The target was the bacterial ribonuclease VapC.

Target sequence: MRVLIDTNIWLDIVLGREEFYDPAFAVLCECIDGDEEMCVAATTLKDVFYIVERLQGAEAAYGAVERMLELARVVAVDDLVCRRALDLERPDYEDGIIAAAAEADAVDLIVTRDEDAFAEAAARRLTPVQLMVECGWEVAAI

Starting binder: MSAEELVELAKEQVLRILRDRDVRSITLKAYYRRRRGRYLFIFRFTLSDGTSIPVPILVPPERYDEVVELYHELKELVERRQ

Structure prediction before any mutation:
């Protein structure tokens, strides 16, 4: 199954965002253990680099991109995708590119925190928390 | 790499953070992966400057108590430093 992980999910993992990290990391666990093909839009790599560089410096930003490329296959963002993106996910062109790239690559699942995002996509959508529930993850007592 | 090796590597990372950083607090969350029969533990270290560092550890059920005891020991250590 081809699973596209959107920009904010990658950021939740890379930046260790307290509210969102645990479910986002669980998505990685499920994709790796299930032999799913993780996908990333080419523009997501640029966005992650930009944000991580500003917050943690260039060395951290290159490290984040390197780890993402070890985990995921890049889906193309070409002329057709960029033009198609104008018709999707308005007014968020960045999400439009992700939707168009997922469409062009026949991605099966988009993982996003925004329950309303990608409503027009053929791909199924799940939040990380929804994916955890579907896969039978349980909070364990400490 | 074996489950034992992964737990030992995570312990090393946890101790390195405590040695090298000014840790204000530690929390632990645990999740059970029913289909895999394993736990995901996430230590979270909050530093004095407000930075937050998660350390994920995949833990087999037979080592559950060991990791929980480690958490309590480290939490006490951090509290005594304050």
């Amino acid at each position: 199954m081809r699973v596209l992980i959107d920009t904010n999910i990658w950021l939740d993992i890379v930046l260790g965002r307290e509210e969102f990290y645990d479910p986002a990391f669980a998505v990685l666990c499920e994709c790796i253990d299930g032999d799913e093909e993780m996908c990333v839009a080419a523009t997501t790599l640029k966005d992650v680099f930009y944000i991580v560089e500003r917050l943690q410096g260039a060395e951290a930003a290159y490290g984040a991109v390197e780890r993402m490329l070890e985990l995921a296959r890049v889906v193309a963002v070409d002329d057709l995708v960029c033009r198609r993106a104008l018709d999707l996910e308005r007014p968020d062109y960045e999400d439009g590119i992700i939707a168009a790239a997922a469409e062009a690559d026949a991605v099966d699942l988009i993982v996003t925190r925004d329950e309303d995002a990608f409503a027009e996509a053929a791909a199924r959508r799940l939040t990380p928390v929804q994916l955890m529930v579907e896969c039978g993850w349980e909070v364990a007592a400490i | 790499m074996s489950a034992e090796e992964l737990v030992e590597l995570a312990k090393e990372q946890v101790l390195r953070i405590l040695r090298d950083r000014d840790v204000r607090s530690i929390t632990l969350k645990a999740y059970y992966r029913r289909r895999r029969g394993r736990y995901l533990f996430i230590f979270r270290f909050t530093l004095s400057d407000g930075t937050s560092i998660p350390v994920p550890i995949l833990v087999p059920p037979e080592r559950y108590d060991e990791v929980v005891e480690l958490y309590h020991e480290l939490k006490e250590l951090v509290e005594r430093r304050q």

All structures and binding outcomes below were predicted by computation, not measured.

## Design 1: A30H/Y31F

On the binder's first strand, A30 paired backbones with target A140 and touched I142, while Y31 hydrogen-bonded to target D22 and packed against M132, W137 and V139. With the starting binder as the incumbent, predicted affinity after A30H/Y31F decreased sharply. H30 kept the pairing and F31 the packing, but the hydrogen bond to D22 disappeared. The missing hydroxyl or the added bulk at position 30 may have been responsible.

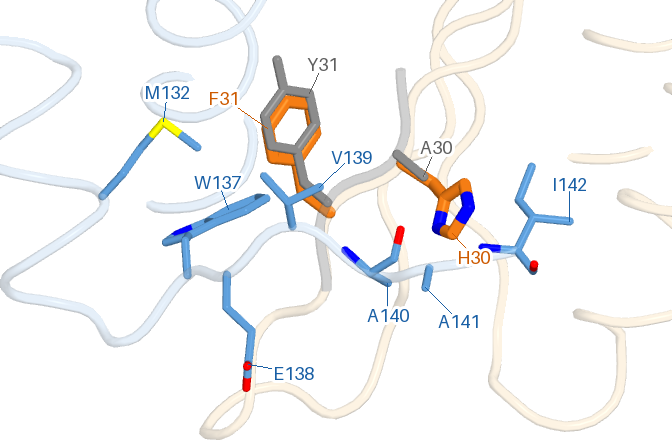
Y31F and A30H near target M132 and W137 to I142, with old side chains gray, new ones orange and target residues blue. These views use one predicted model apiece and draw its polar contacts as dashes; the description keeps to bonds found in a majority of the models.

## Design 2: A30T/Y31F/R33F/R35Y

Besides A30 and Y31, these edits replaced R33, which formed salt bridges with target E30 and D33, and loop residue R35, which touched target C135. Predicted affinity went far down. F33 lay against target W137 and Y35 against C135 and G136, but neither phenylalanine could hydrogen-bond to the nearby carboxylates, a plausible cost.

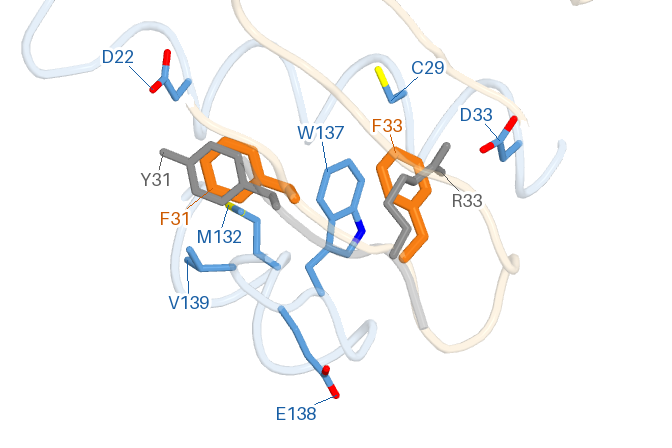
Y31F and R33F with target D22, D33 and W137.

## Design 3: L18I/R36H

L18, in the first helix, made no steady target contact, while loop residue R36 hydrogen-bonded to the backbone of target D33. In silico, L18I/R36H left affinity essentially unaltered. H36 still touched D33 without the hydrogen bond, which suggested that the bond was dispensable. The incumbent stayed.

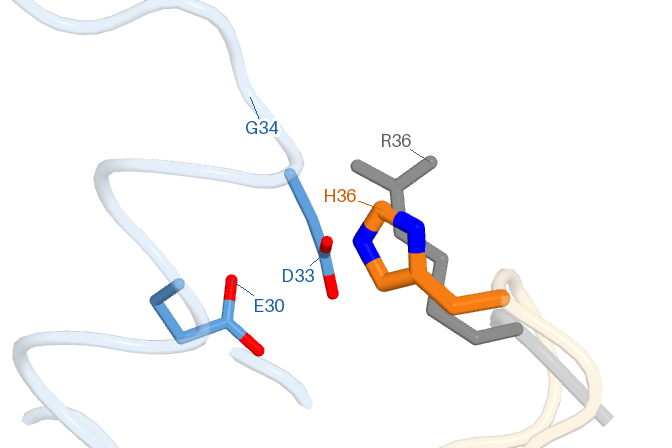
R36H beside target E30, D33 and G34.

## Design 4: R35Y/L40G

R35 touched target C135, and L40, on the second strand, packed against target F25 and W137. The pair severely impaired modelled binding. Y35 found no steady partner, and G40 only grazed target F25 and C29. Removing the leucine probably left a hydrophobic gap between the two aromatic rings.

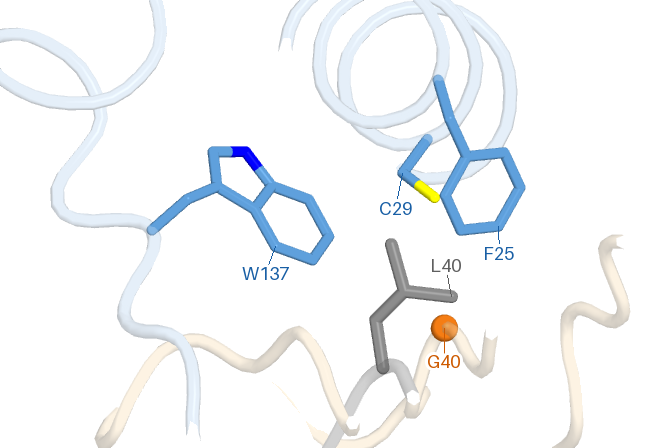
L40G with target F25, C29 and W137.

## Design 5: A30W/Y31M

These edits replaced the alanine paired with target A140 and the tyrosine bonded to target D22. Predicted binding deteriorated greatly. W30 spread over target E138, A140 and I142, and M31 retained the tyrosine's neighbours but not its hydrogen bond. Extra contact evidently did not compensate for what the original pair provided.

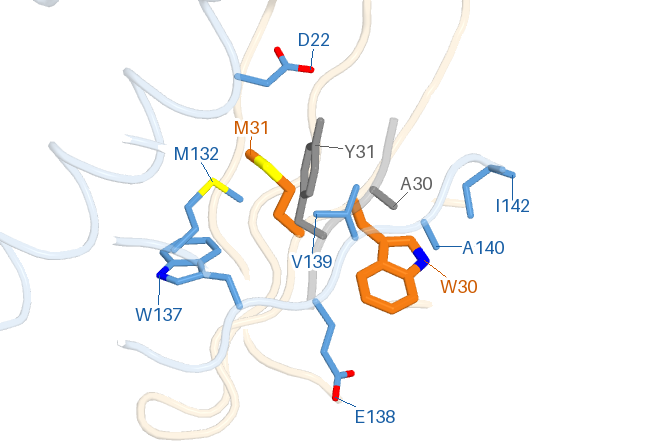
Y31M and A30W with target D22, W137, E138, A140 and I142.

## Design 6: A30M/P56L

A30 lay along the target's C-terminal tail, and P56, on the third strand, rested on target F25. With A30M/P56L, the complex was expected to be much less stable. No reliable binding geometry emerged, so contacts could not explain the loss, although both edits enlarged compact interface residues.

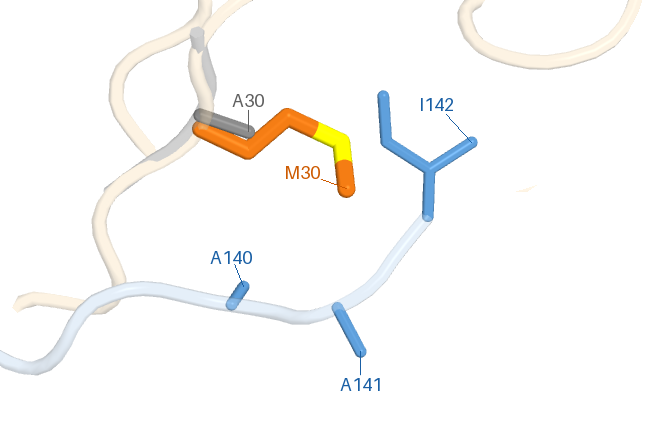
A30M near target A140, A141 and I142.

## Design 7: K29F/R34L/Y39R/P54D

K29 grazed target D22, and R34 formed a salt bridge with target E138. Y39 touched target A140, and P54 sat against target G16 and Y21. Relative to the incumbent, computed affinity decreased steeply. The binder could not be placed with confidence. An aspartate near acidic target E18 and D22 might have been repelled, but no edit could be singled out.

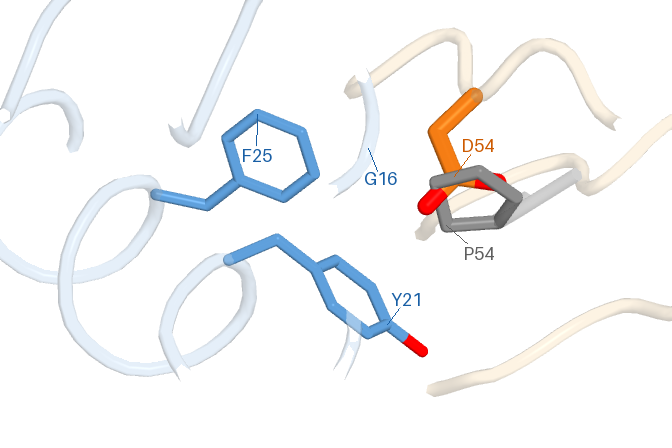
P54D near target G16, Y21 and F25.

## Design 8: R34G/Y64F

R34 paired with target E138, while Y64, in the second helix, hydrogen-bonded to the backbone of target A141. Predicted affinity stayed about the same, and the incumbent was retained. G34 made no steady contact and F64 only brushed A141, so neither polar interaction appeared essential.

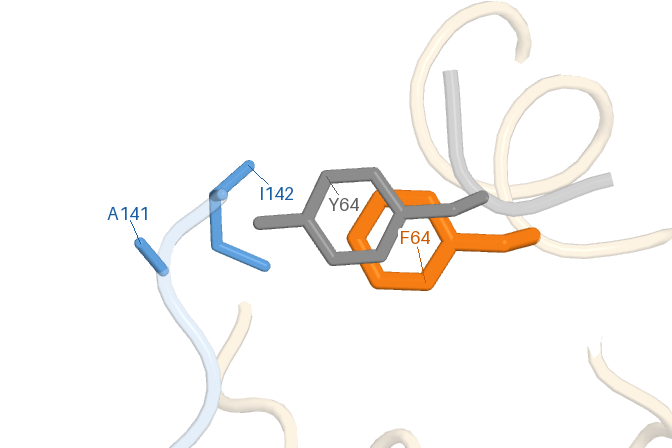
Y64F beside target A141 and I142.

## Design 9: R34T/I42F

Alongside R34 and its bridge to target E138, this design changed I42, which packed from the second strand against target Y21 and D22. In silico, the edits lowered affinity. T34 lost the bridge, and F42 additionally reached target F25, while binder Y31 lost its hold on D22. Since design 8 had tolerated losing the bridge, crowding by the new ring was the likelier cause.

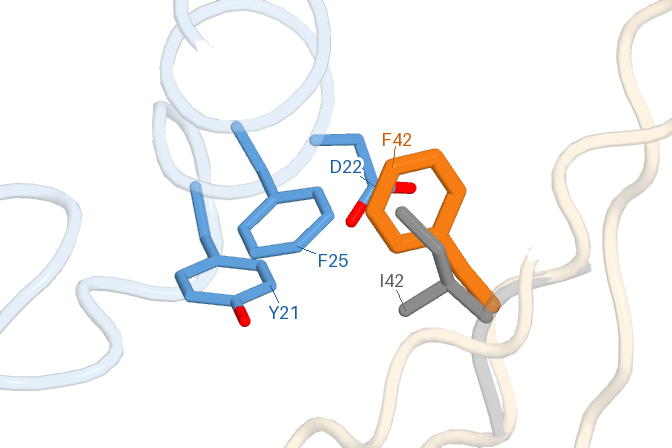
I42F with target Y21, D22 and F25.

## Design 10: R35Y/R38H/R44W/P54G

R35 touched target C135, and R38 formed a salt bridge with target D33. R44 hydrogen-bonded to the backbone of target G16 and touched E18, while P54 lay against target G16 and Y21. Together the edits hardly moved predicted binding, and they were not kept. H38 and G54 largely lost contact, but W44 covered G16, E18 and Y21 and hydrogen-bonded to target D22, perhaps offsetting the losses. Tolerance of R35Y here pointed to L40G as the problem in design 4.

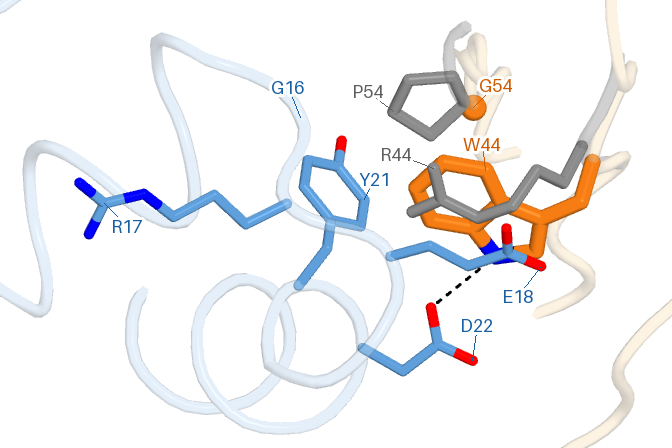
R44W and P54G with target G16, E18, Y21 and D22.

## Design 11: R33Q/R36A

R33 bridged target E30 and D33 and touched W137, while R36 bonded to the backbone of target D33. Predicted binding improved, and this design became the incumbent. Q33 hydrogen-bonded to both acids and to the backbone of target C29, still touching W137. A36 made little contact, and binder R35 shifted to form a salt bridge with E30. Thinning a cluster of arginines may have eased their mutual repulsion while preserving polar partners for the acids.

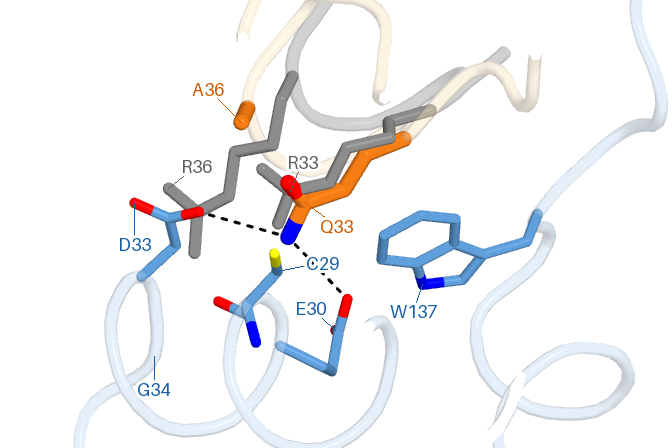
R33Q and R36A with target C29, E30, D33, G34 and W137.

## Design 12: Y31R/R44A

In the new incumbent, Y31 still linked target D22 with M132, W137 and V139, and R44 contacted target G16 and E18. The edited complex was predicted to be far less stable. R31 touched M132 and W137 but made no salt bridge with D22, and A44 lost steady contact. Arginine seemed a poor substitute for an aromatic ring in this largely hydrophobic site, though R44A may have contributed.

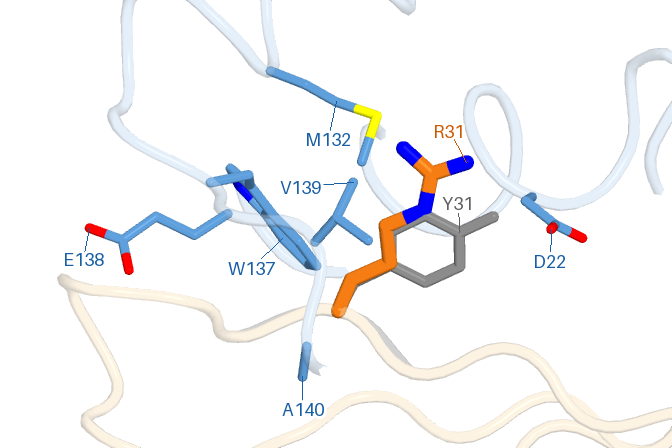
Y31R with target D22, M132, W137 and V139.

## Design 13: R34T/A36K/P56V/Y71M

R34 paired with target E138, and A36 grazed target D33. P56 lay against target Y21 and F25, and Y71, in the second helix, touched target I142. Against the incumbent, modelled affinity decreased greatly. No dependable complex emerged, leaving the cause unresolved, although design 6 had also lost its placement when P56 was replaced.

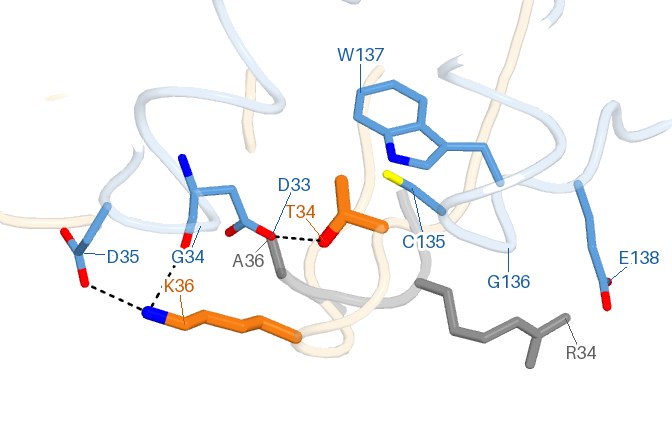
R34T and A36K near target D33, G34, G136 and E138.

## Design 14: L28F/Y31D/R44Y/Y64Q

Binder L28 and Y64 held the target's tail at I142 and A141, Y31 lay between target D22 and W137, and R44 reached target G16. Predicted affinity went down sharply. The binder shifted position, F28, Y44 and Q64 had no steady partners, and D31 touched only target E138. A carboxylate probably suited neither the hydrophobic site nor neighbouring D22, although the other edits shared suspicion.

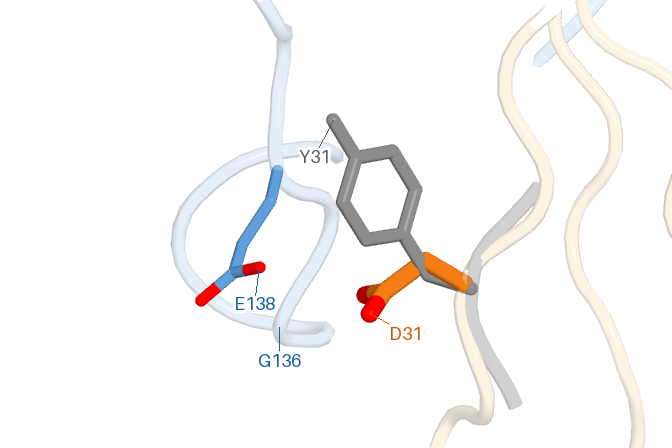
Y31D with target G136 and E138, the old binder laid onto the new pose.

## Design 15: A30N/Q33N/R34K/Y64F

A30 and Y64 contacted the target's tail, Q33 bonded to target C29, E30 and D33, and R34 paired with target E138. In silico, the combination lowered affinity. N30 kept its backbone pairing but lost target I142, and N33 retained only the hydrogen bond to D33. K34 and F64 lost polar contacts that design 8 had done without. A larger residue at position 30 or asparagine's shorter reach at 33 therefore seemed more likely to blame.

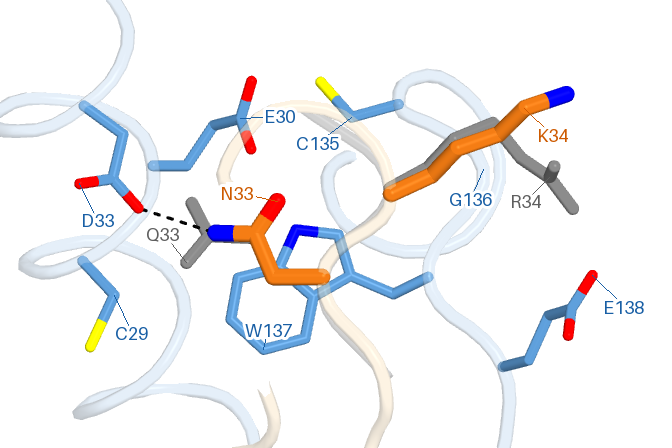
Q33N and R34K with target C29, E30, D33, G136 and E138.

## Design 16: V14S/K29R/I57L/L58Y

V14, in the first helix, and I57, on the third strand, had no steady target contacts. K29 grazed target D22, and L58 grazed target C29. These edits improved predicted binding, and the design became the incumbent. R29 formed a salt bridge with D22, and Y58 hydrogen-bonded to target D33, although binder R38 lost its bridge there and Q33 its bond to C29. The binder's N-terminal end also joined the interface, with M1 on target L71, A3 on C29 and L6 on F25. S14 and L57 made no steady contact, but could have helped the helix settle. No single edit could be credited.

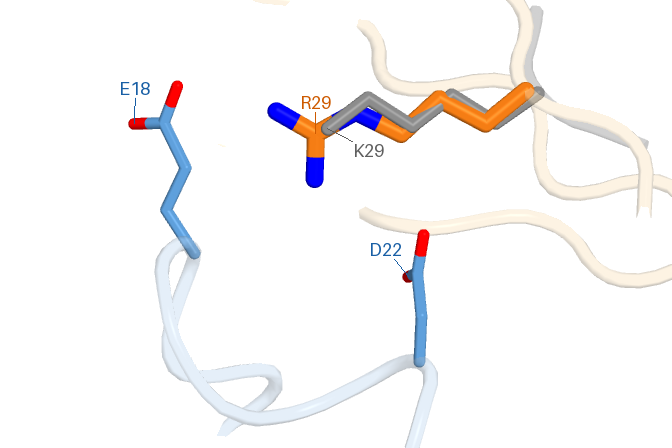
K29R with target E18 and D22.

## Design 17: M1R/F41M

M1 packed against target L71, and F41, on the second strand, against target I142. Predicted binding deteriorated. R1 made no steady contact, M41 only brushed I142, and binder A3 and L6 lost packing on target C29, F25 and L28. A charged residue may have loosened the helix from this hydrophobic surface, though the loss of F41's ring could also have mattered.

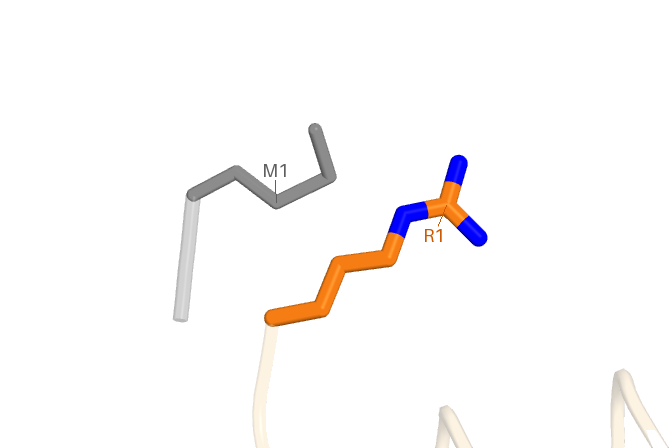
M1R, with the old binder laid onto the new pose and no target residue close enough to draw.

## What the predictions favor

The best binder overall was design 16, which carried V14S/K29R/R33Q/R36A/I57L/L58Y relative to the start and had a confidently predicted interface.

Final binder: MSAEELVELAKEQSLRILRDRDVRSITLRAYYQRRAGRYLFIFRFTLSDGTSIPVPLYVPPERYDEVVELYHELKELVERRQ

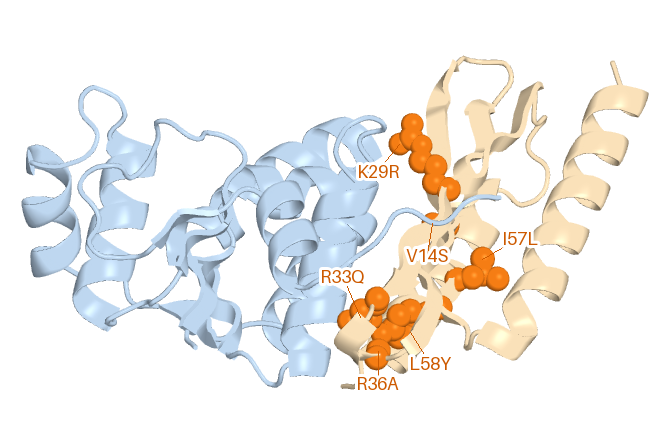
The final complex, with the target pale blue, the binder pale orange and the changed side chains as orange spheres.

The predictions favored a binder strand paired with the target's tail, through backbone bonds from A30 to target A140 and Y32 to target E138. Alanine at position 30 and tyrosine at 31 appeared best, the tyrosine supplying both a ring for target M132, W137 and V139 and a hydroxyl for D22. Every design that replaced either fared worse, though always with accompanying edits.

The hydrophobic surface around target Y21 and F25 was best served by binder L40, I42 and P56. The first helix extended this cover, with L6, V7 and A10 on F25 and nearby M1 on target L71. The acidic rim suited well-placed polar groups: binder R29 for D22, Q33 and R35 for E30, and Q33 and Y58 for D33. The original side chains at binder positions 34, 36 and 64 seemed dispensable.

The changes to avoid, on these predictions, were added bulk at binder positions 30, 42 and 56, glycine at 40, charge at 1 or 31, and a shorter amide or an aromatic ring at 33.